# Fitting a nanobody to the helices of a ParE toxin

A site that mixes nonpolar and charged side chains poses a double problem: a binder must cover the greasy surface without burying a charge that has no partner. The target here, the ParE toxin of the type II toxin-antitoxin system parDE from Flavobacterium nitrogenifigens, offered such a site along its helices. Every structure was computed, and every effect came from comparing predicted interfaces, with nothing measured.

Target sequence: MNYKIIVSPIALTNIEEALEYYILKVSKKVALDFLNDYKKVYKALQINPFYQFHDTNYRYLPFKKFPYVAFFIVDELSKTVFLNAIFHTSQNPEKYPVR

Starting nanobody: QVQLQESGGGLVQAGGSLRLSCAASGGRVTIDVMAWFRQAPGKAREFAAGIRLSDGKTDYEDSVKGRFTISRDNAKNTMYLQMNSLKPEDTAVYYCAAELFESSSKSSLDGFYLYWGKGTQVTVSS

Co-folded model of the target and the binder:
């Protein structure tokens, strides 16, 4: 039983920025590892997205290997996950989704 | 972010041919793998053909092997799917997909791609 994942333009930009960072500052290999870590989050959300709430509306799921957190909303009626953002854990908490 | 635009879909008689195109543009990173997926009404989306842009290596689902040919034009950042000997069961929405690195598998379960097009309809009449 799988949920549909809709990746927001903001979340996709967050992923691209992280990949560019790792390609430029670390290595292509580490950037690939980041991408695979993201794919594990994606698959986990498809299977069972009911992770802990960050606030009233947004749930979150930390990446396993990298210091990033996915923020998303689950619509049970449509069986859809709206992946809203992916932020580095050191980012200002005011940038995190609220509500 | 990378955007993918499909074109070339349409209505064709069984036994006919179509050529699909997928143009890639934008983005902060270089893509290296492109693929065509298709989704027939009421069915799951499935891999049809893929190509690695850096060396031209191709892969095909068994049901299209010998009838479909995937190719690339790196100067135009465009991938093509030449579909020959079309059958009514080839009727589907065809999606272009792209990834930065070689995917681990071509299967529908392992073939998650970062970028997807909106799809182009192919209808094969009997």
């Amino acid at each position: 039983m799988n949920y549909k994942i809709i990746v927001s333009p903001i979340a996709l930009t967050n992923i691209e920025e992280a990949l560019e960072y790792y390609i430029l500052k670390v290595s292509k290999k580490v950037a690939l590892d980041f991408l695979n870590d993201y794919k594990k989050v994606y698959k986990a959300l498809q299977i069972n997205p009911f992770y802990q709430f960050h606030d009233t509306n947004y749930r979150y799921l930390p990446f396993k290997k990298f210091p990033y957190v996915a923020f998303f909303i689950v619509d049970e009626l449509s069986k859809t996950v709206f992946l809203n953002a992916i932020f580095h854990t050191s980012q200002n908490p005011e940038k995190y989704p609220v509500r | 972010q990378v955007q993918l635009q499909e074109s070339g879909g349409g209505l064709v008689q069984a036994g006919g041919s179509l050529r699909l195109s997928c143009a890639a543009s934008g983005g902060r990173v270089t893509i290296d793998v492109m693929a065509w997926f298709r989704q027939a009404p009421g069915k799951a989306r499935e891999f049809a053909a893929g190509i690695r842009l850096s060396d031209g290596k191709t892969d095909y689902e068994d049901s299209v092997k010998g009838r479909f040919t995937i190719s690339r034009d790196n100067a135009k950042n465009t991938m093509y799917l030449q579909m020959n000997s079309l059958k009514p069961e080839d009727t589907a929405v065809y999606y272009c997909a792209a990834e930065l690195f070689e995917s681990s598998s071509k299967s529908s379960l392992d073939g998650f791609y970062l970028y997807w097009g909106k799809g182009t309809q192919v209808t094969v009449s009997s």

Positions are numbered sequentially along each chain, without an antibody numbering scheme. Each round made replacements in the reference, meaning the best design so far.

In the starting model, the binder's N-terminus and CDR1 lay along the target helix bearing L12, E16 and E20. CDR3 reached from that helix across to the target's stretch from K28 to K43.

## CDR3 and the charged borders

In round 1, the L114→D variant was predicted to bind far less tightly than the reference. The binder's L114, in CDR3, had rested against target L12 and I15, and the variant could not be placed with confidence. A carboxylate is costly to strip of water, and these hydrocarbon neighbours probably offered nothing in return.

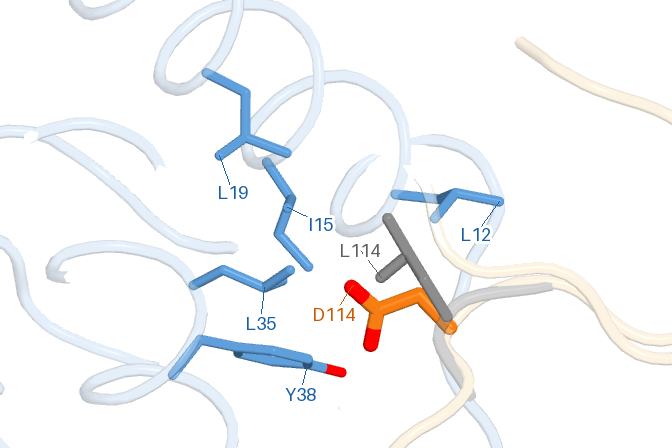
L114→D is overlaid on the earlier pose near target L12, I15 and L35, with the old side chain gray, the new one orange and target residues blue. Dashes in these pictures mark polar contacts in a single prediction; the text goes by what most predictions agree on, which may be fewer bonds.

Round 2 built D110→V from the reference, and the modelled binder was neither stronger nor weaker. This CDR3 aspartate had only grazed target K43, and valine made no lasting contact, so the charge apparently contributed little.

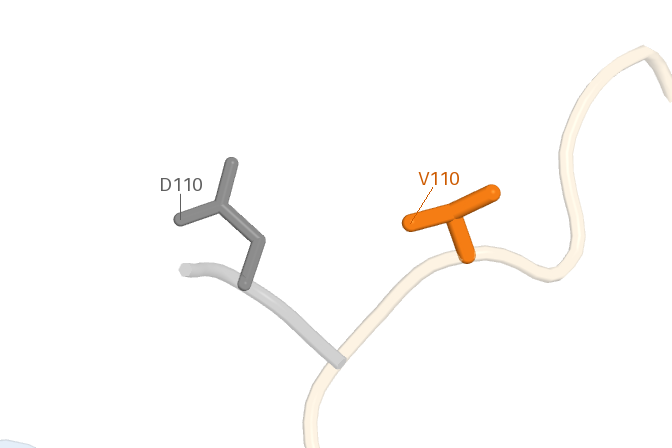
D110→V is shown with the old binder overlaid on the new pose and no target residue close enough to draw.

Adding E99→Y in round 3 was expected to make binding much weaker. E99, in CDR3, had lain against target L35 and formed a salt bridge with K39. The variant had no reliable pose, plausibly because tyrosine removed the charge pairing and needed more room.

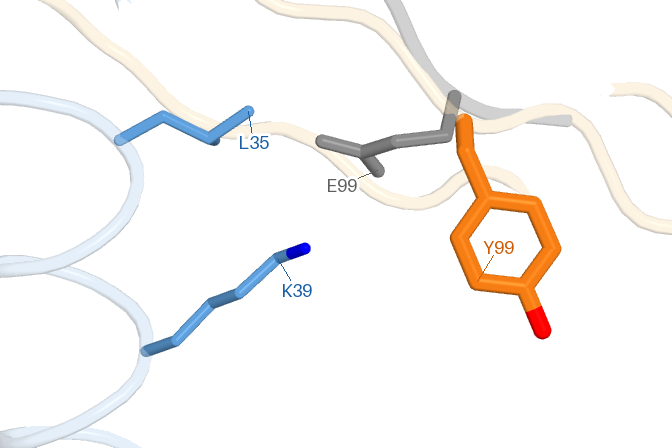
E99→Y is overlaid on the earlier pose beside target L35 and K39.

In round 4, R28→H was expected to leave the complex about as strong as before. The CDR1 arginine had lain along target E16 and E17 and made a salt bridge with E20. Histidine only brushed E20, and the binder's Y115 lost its packing on target L12. The bridge seemed dispensable, perhaps because exposed ion pairs compete with water.

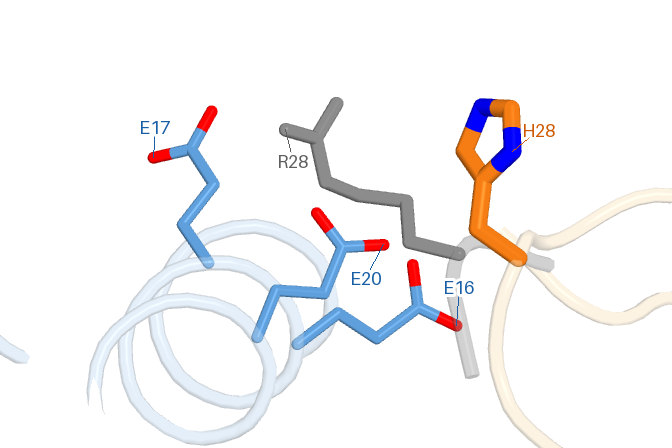
R28→H is shown beside target E16, E17 and E20.

## The far end of CDR3 and the CDR1 flank

Round 5's F112→Y/L114→I variant was predicted to bind less tightly than the reference. F112, in CDR3, had packed against target Y42 and K43, and L114 against L12 and I15. No dependable pose emerged. Either the added hydroxyl or isoleucine's branch near the backbone could have spoiled the fit.

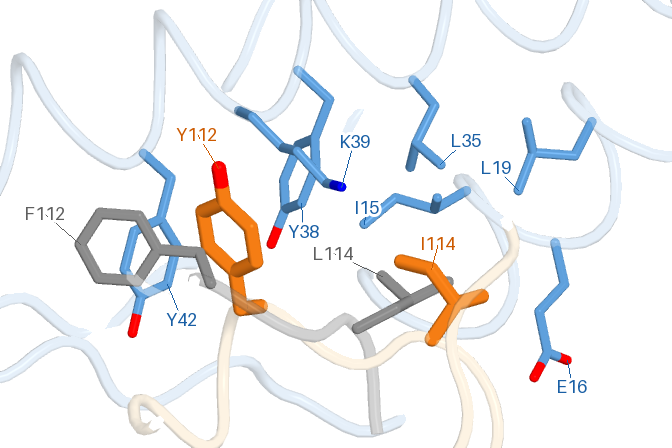
F112→Y/L114→I is shown among target I15, L35, Y38 and Y42.

Round 6 built V29→L/G111→F, which was modelled as the stronger binder and became the reference. In CDR1, valine had touched target E20, while the longer leucine also reached E16. In CDR3, phenylalanine packed against target K39 and Y42, where glycine had made no stable contact. Glutamate and lysine have hydrocarbon stems that nonpolar groups can cover, so either replacement might have helped.

The binder's Q1 also gained hydrogen bonds to target T13 and the P9 backbone. Meanwhile its R28, L100 and F112 lost packing on target E17, L19 and Y42, respectively.

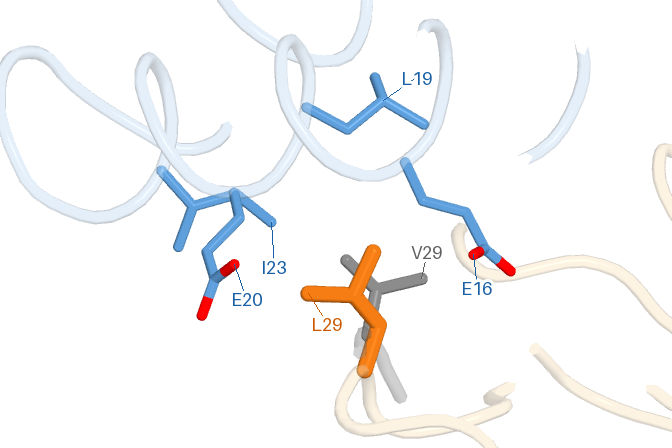
V29→L is shown beside target E16, L19, E20 and I23.

Adding L100→V/F112→L/L114→V in round 7 was expected to make binding far weaker. In CDR3, L100 had just reached target L19, F112 had packed on K39 and made a backbone hydrogen bond with it, and L114 had covered L12 and I15. The variant's placement was uncertain. All three side chains became smaller, which may have left too little nonpolar surface in contact.

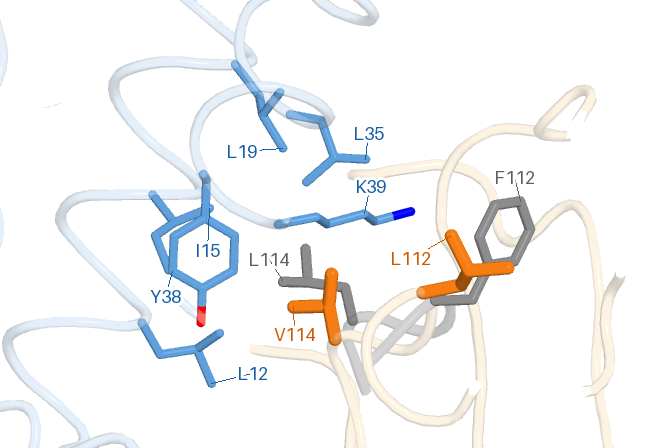
F112→L and L114→V are shown near target L12, I15, Y38 and K39.

In round 8, F111→Y/Y115→T was expected to weaken the complex greatly. F111 had lain on target K39 and Y42, while Y115, in CDR3, had packed against L12 and E16 and hydrogen-bonded to E16. There was no trustworthy pose. Threonine keeps a hydroxyl but lacks tyrosine's reach and flat face, a plausible cause, although the new hydroxyl at 111 could not be excluded.

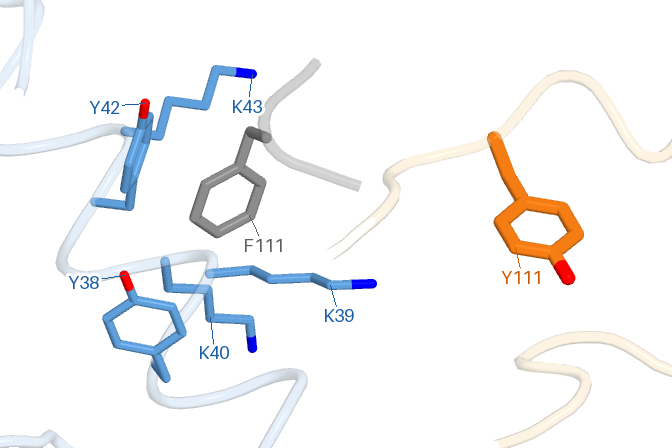
F111→Y is overlaid on the earlier pose near target K39, Y42 and K43.

## CDR2 and the middle of CDR3

Round 9's K57→S variant was predicted to bind more tightly and took over as the reference. Neither residue at this CDR2 position held a contact with the target. The binder's D110 gained a hydrogen bond to target Q46, but the contacts did not explain how the replacement helped.

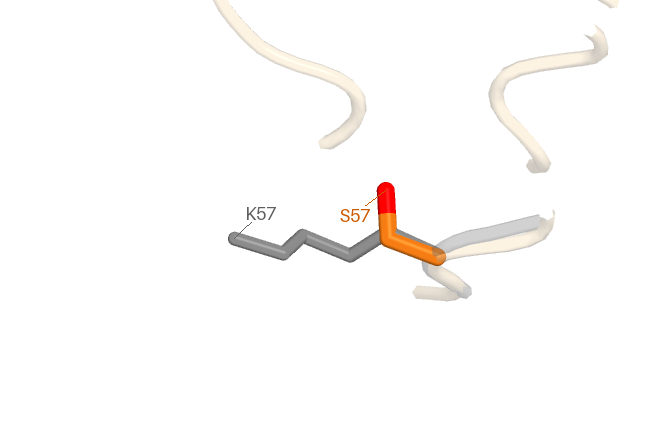
K57→S is shown with the old binder overlaid on the new pose and no target residue within drawing range.

Round 10 built F101→L/E102→D in CDR3, and it was modelled as the weaker binder. F101 had packed on target A31 and L32, and leucine added K28 and L35. D102 skimmed L32, where glutamate had made no stable contact, and the binder's D32 gained a salt bridge with target K28. However, the binder's L29 lost target E16 and L19, and its D110 lost Q46. Local gains may have been outweighed by losses elsewhere.

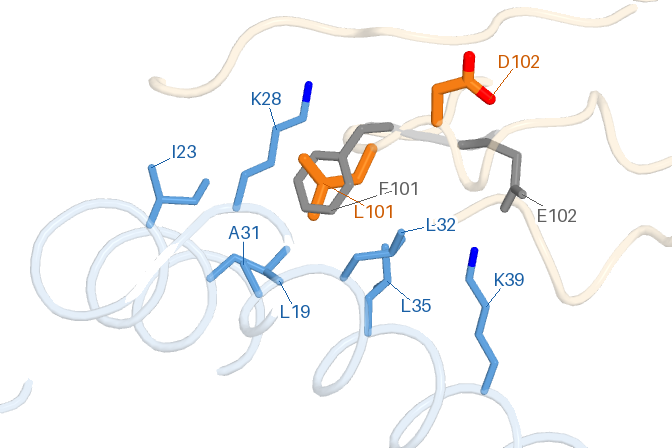
F101→L/E102→D is shown near target K28, A31, L32 and L35.

Adding F101→T/D110→N/L114→R in round 11 was expected to make binding much weaker. The original residues had touched target A31 and L32, Q46, and I15, respectively, and the variant could not be confidently positioned. Putting polar or charged groups at two nonpolar contacts was the likelier problem, since removing D110's charge had earlier mattered little.

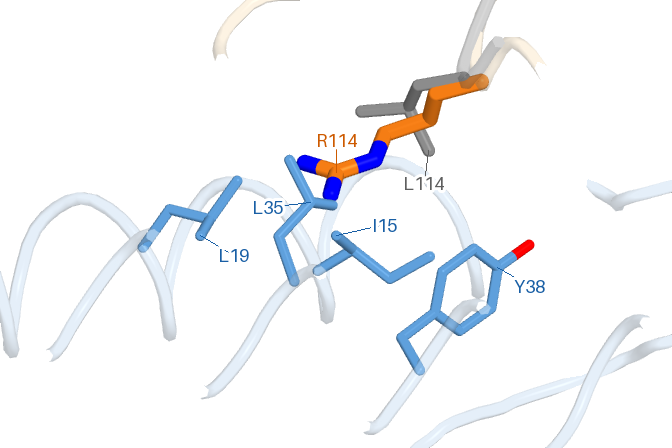
L114→R is overlaid on the earlier pose among target I15, L19, L35 and Y38.

In round 12, R28→T/L100→V/F101→L was expected to strengthen the complex, and all three replacements were carried forward. Threonine exchanged the salt bridge with target E20 for a hydrogen bond. Valine lightly touched L19, as leucine had, and also L35. L101 kept A31 and L32 and added I23 and K28, suggesting that a flexible aliphatic chain suited this patch. Since F101→L had also appeared in round 10, its value remained unresolved.

Elsewhere, the binder's Q1 gained packing on target E16 and its F112 regained Y42. Its F111 lost target Y42 and K43, and its D110 lost Q46.

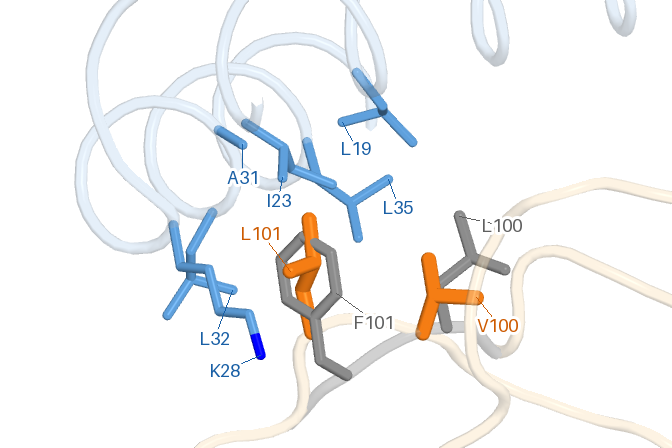
L100→V and F101→L are shown among target L19, I23, K28, A31, L32 and L35.

## CDR3 along the target's helices

Round 13's E99→D/F112→Y/L114→E variant was predicted to bind far less tightly than the reference. E99 had paired with target K39, F112 had covered K39 and Y42, and L114 had nestled among L12, I15 and L35. No reliable pose was found. A carboxylate at 114 echoed round 1, though the other replacements may have contributed.

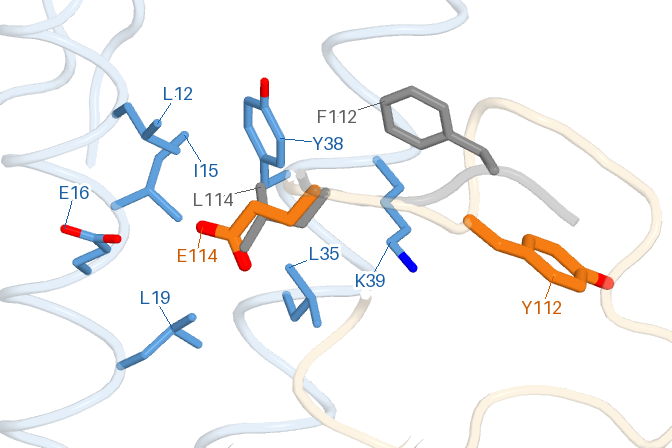
F112→Y and L114→E are overlaid on the earlier pose near target L12, I15, L35 and K39.

Round 14 built V100→P/K106→D/S107→L, all in CDR3, and the modelled binder was weaker. Proline kept valine's light touch on target L19 but not on L35, while positions 106 and 107 stayed off the target. The binder's L101, S103 and F111 gained packing on target L35, L32 and Y42, respectively, and its F112 lost Y42. Proline's rigid backbone might have shifted the loop, but no single cause was apparent.

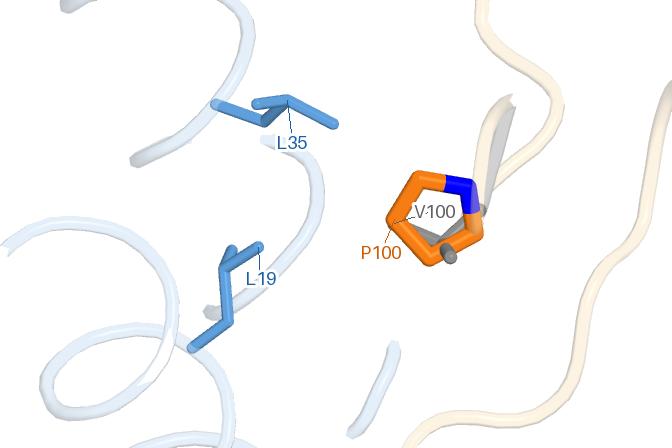
V100→P is shown beside target L19 and L35.

Adding K106→D alone in round 15 was expected to make binding weaker. Neither side chain held a target contact, so the interface offered no direct explanation. The charge reversal may have disturbed the loop, and it could account for the previous round's loss.

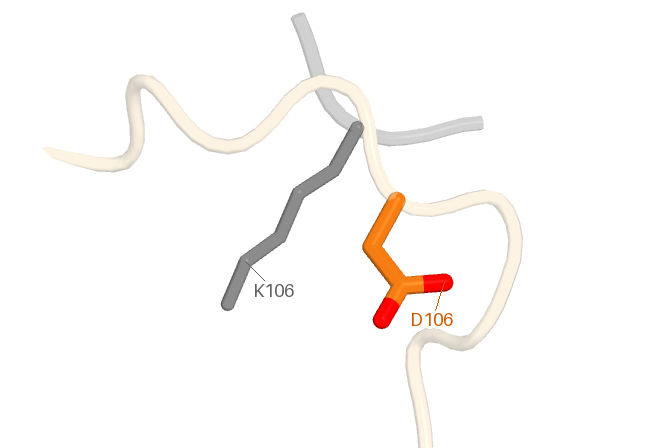
K106→D is shown with no target residue near enough to draw.

In round 16, F112→L/Y115→F was expected to weaken the complex greatly. L112 kept the backbone hydrogen bond with target K39 but lost the packing on K39 and Y42. F115 still lay against L12 and E16 but had no hydroxyl to bond with E16. The binder's F111 moved into contact with target Y42 and K43, apparently without compensating. The lost ring, the lost hydroxyl or both could have mattered.

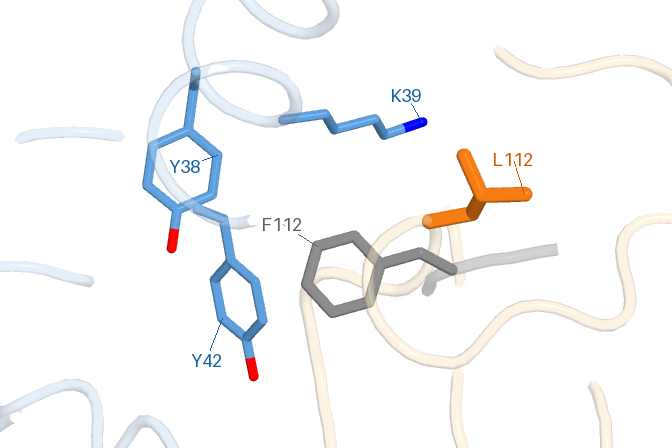
F112→L is shown beside target Y38, K39 and Y42.

Round 17's V100→I variant was predicted to bind less tightly than the reference. Isoleucine packed properly against target L19, whereas valine had only grazed L19 and L35. Closer contact thus brought no predicted benefit, and the contacts left the reason unclear.

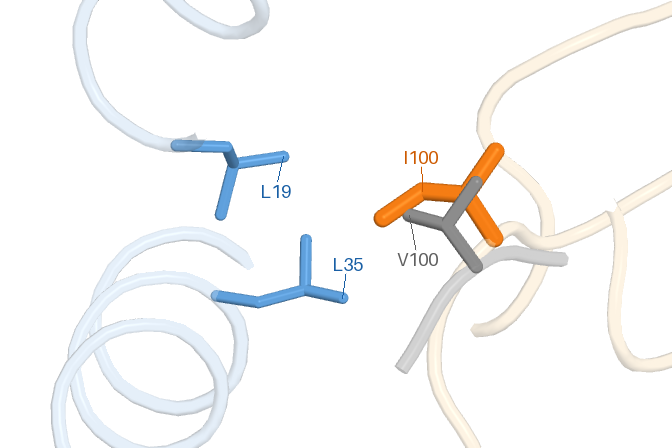
V100→I is shown near target L19 and L35.

Round 18 built V33→S/E99→D, which was modelled as neither stronger nor weaker, so the reference stood. Position 33, in CDR1, stayed off the target, and D99 preserved the salt bridge with target K39. The binder's L101, D110 and F111 gained contacts, while L29 and F112 lost some. At 99, charge seemed to matter more than length.

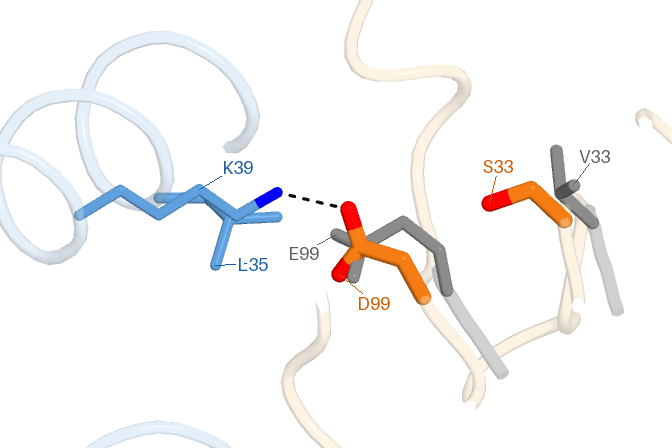
V33→S/E99→D is shown with target L35 and K39.

Adding E99→L/F111→K/F112→N in round 19 was expected to make binding far weaker. F111 had no lasting contact in the reference, but E99 had paired with target K39 and F112 had covered K39 and Y42. The variant had no dependable pose. Removing both partners of K39 while adding a positive charge nearby probably undermined this end of the interface.

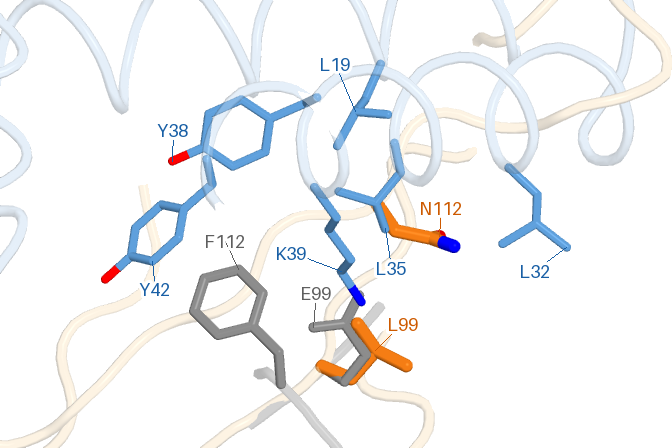
E99→L and F112→N are overlaid on the earlier pose near target L35, K39 and Y42.

## The whole interface

The best design came from round 12 and carried R28→T/V29→L/K57→S/L100→V/F101→L/G111→F. It was predicted to bind far better than the starting nanobody, with moderate confidence in the modelled interface.

Final nanobody: QVQLQESGGGLVQAGGSLRLSCAASGGTLTIDVMAWFRQAPGKAREFAAGIRLSDGSTDYEDSVKGRFTISRDNAKNTMYLQMNSLKPEDTAVYYCAAEVLESSSKSSLDFFYLYWGKGTQVTVSS

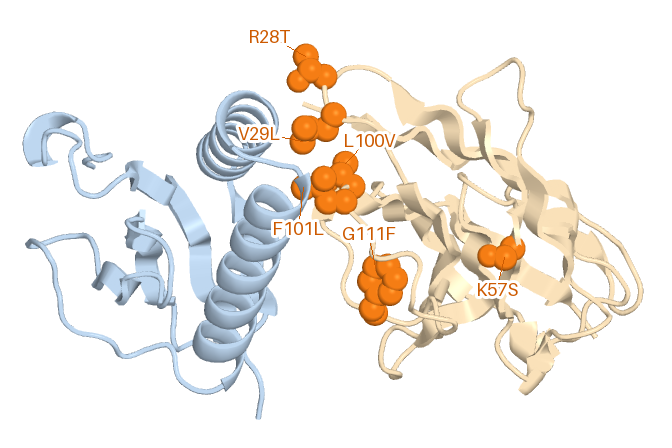
The final complex is shown with the target pale blue, the binder pale orange and side chains changed from the start as orange spheres.

The predictions favored leucine at binder position 114, against target L12, I15 and L35, and an acid at 99, paired with target K39. They also favored phenylalanine at 112, over target K39 and Y42, and tyrosine at 115, covering L12 and bonding to E16, although these two were only tested alongside other replacements.

Around that core, the favored design placed leucine at 29 along target E16, L19 and E20, and leucine at 101 against I23, K28, A31 and L32. Its N-terminus hydrogen-bonded to the target's P9-to-E16 stretch. Position 28 needed no positive charge, and valine was preferred to isoleucine at 100. The predictions argued against a charge at 114, loss of the acid at 99, shrinking the aromatics at 112 and 115, and aspartate at 106, even though that position made no steady contact with the target.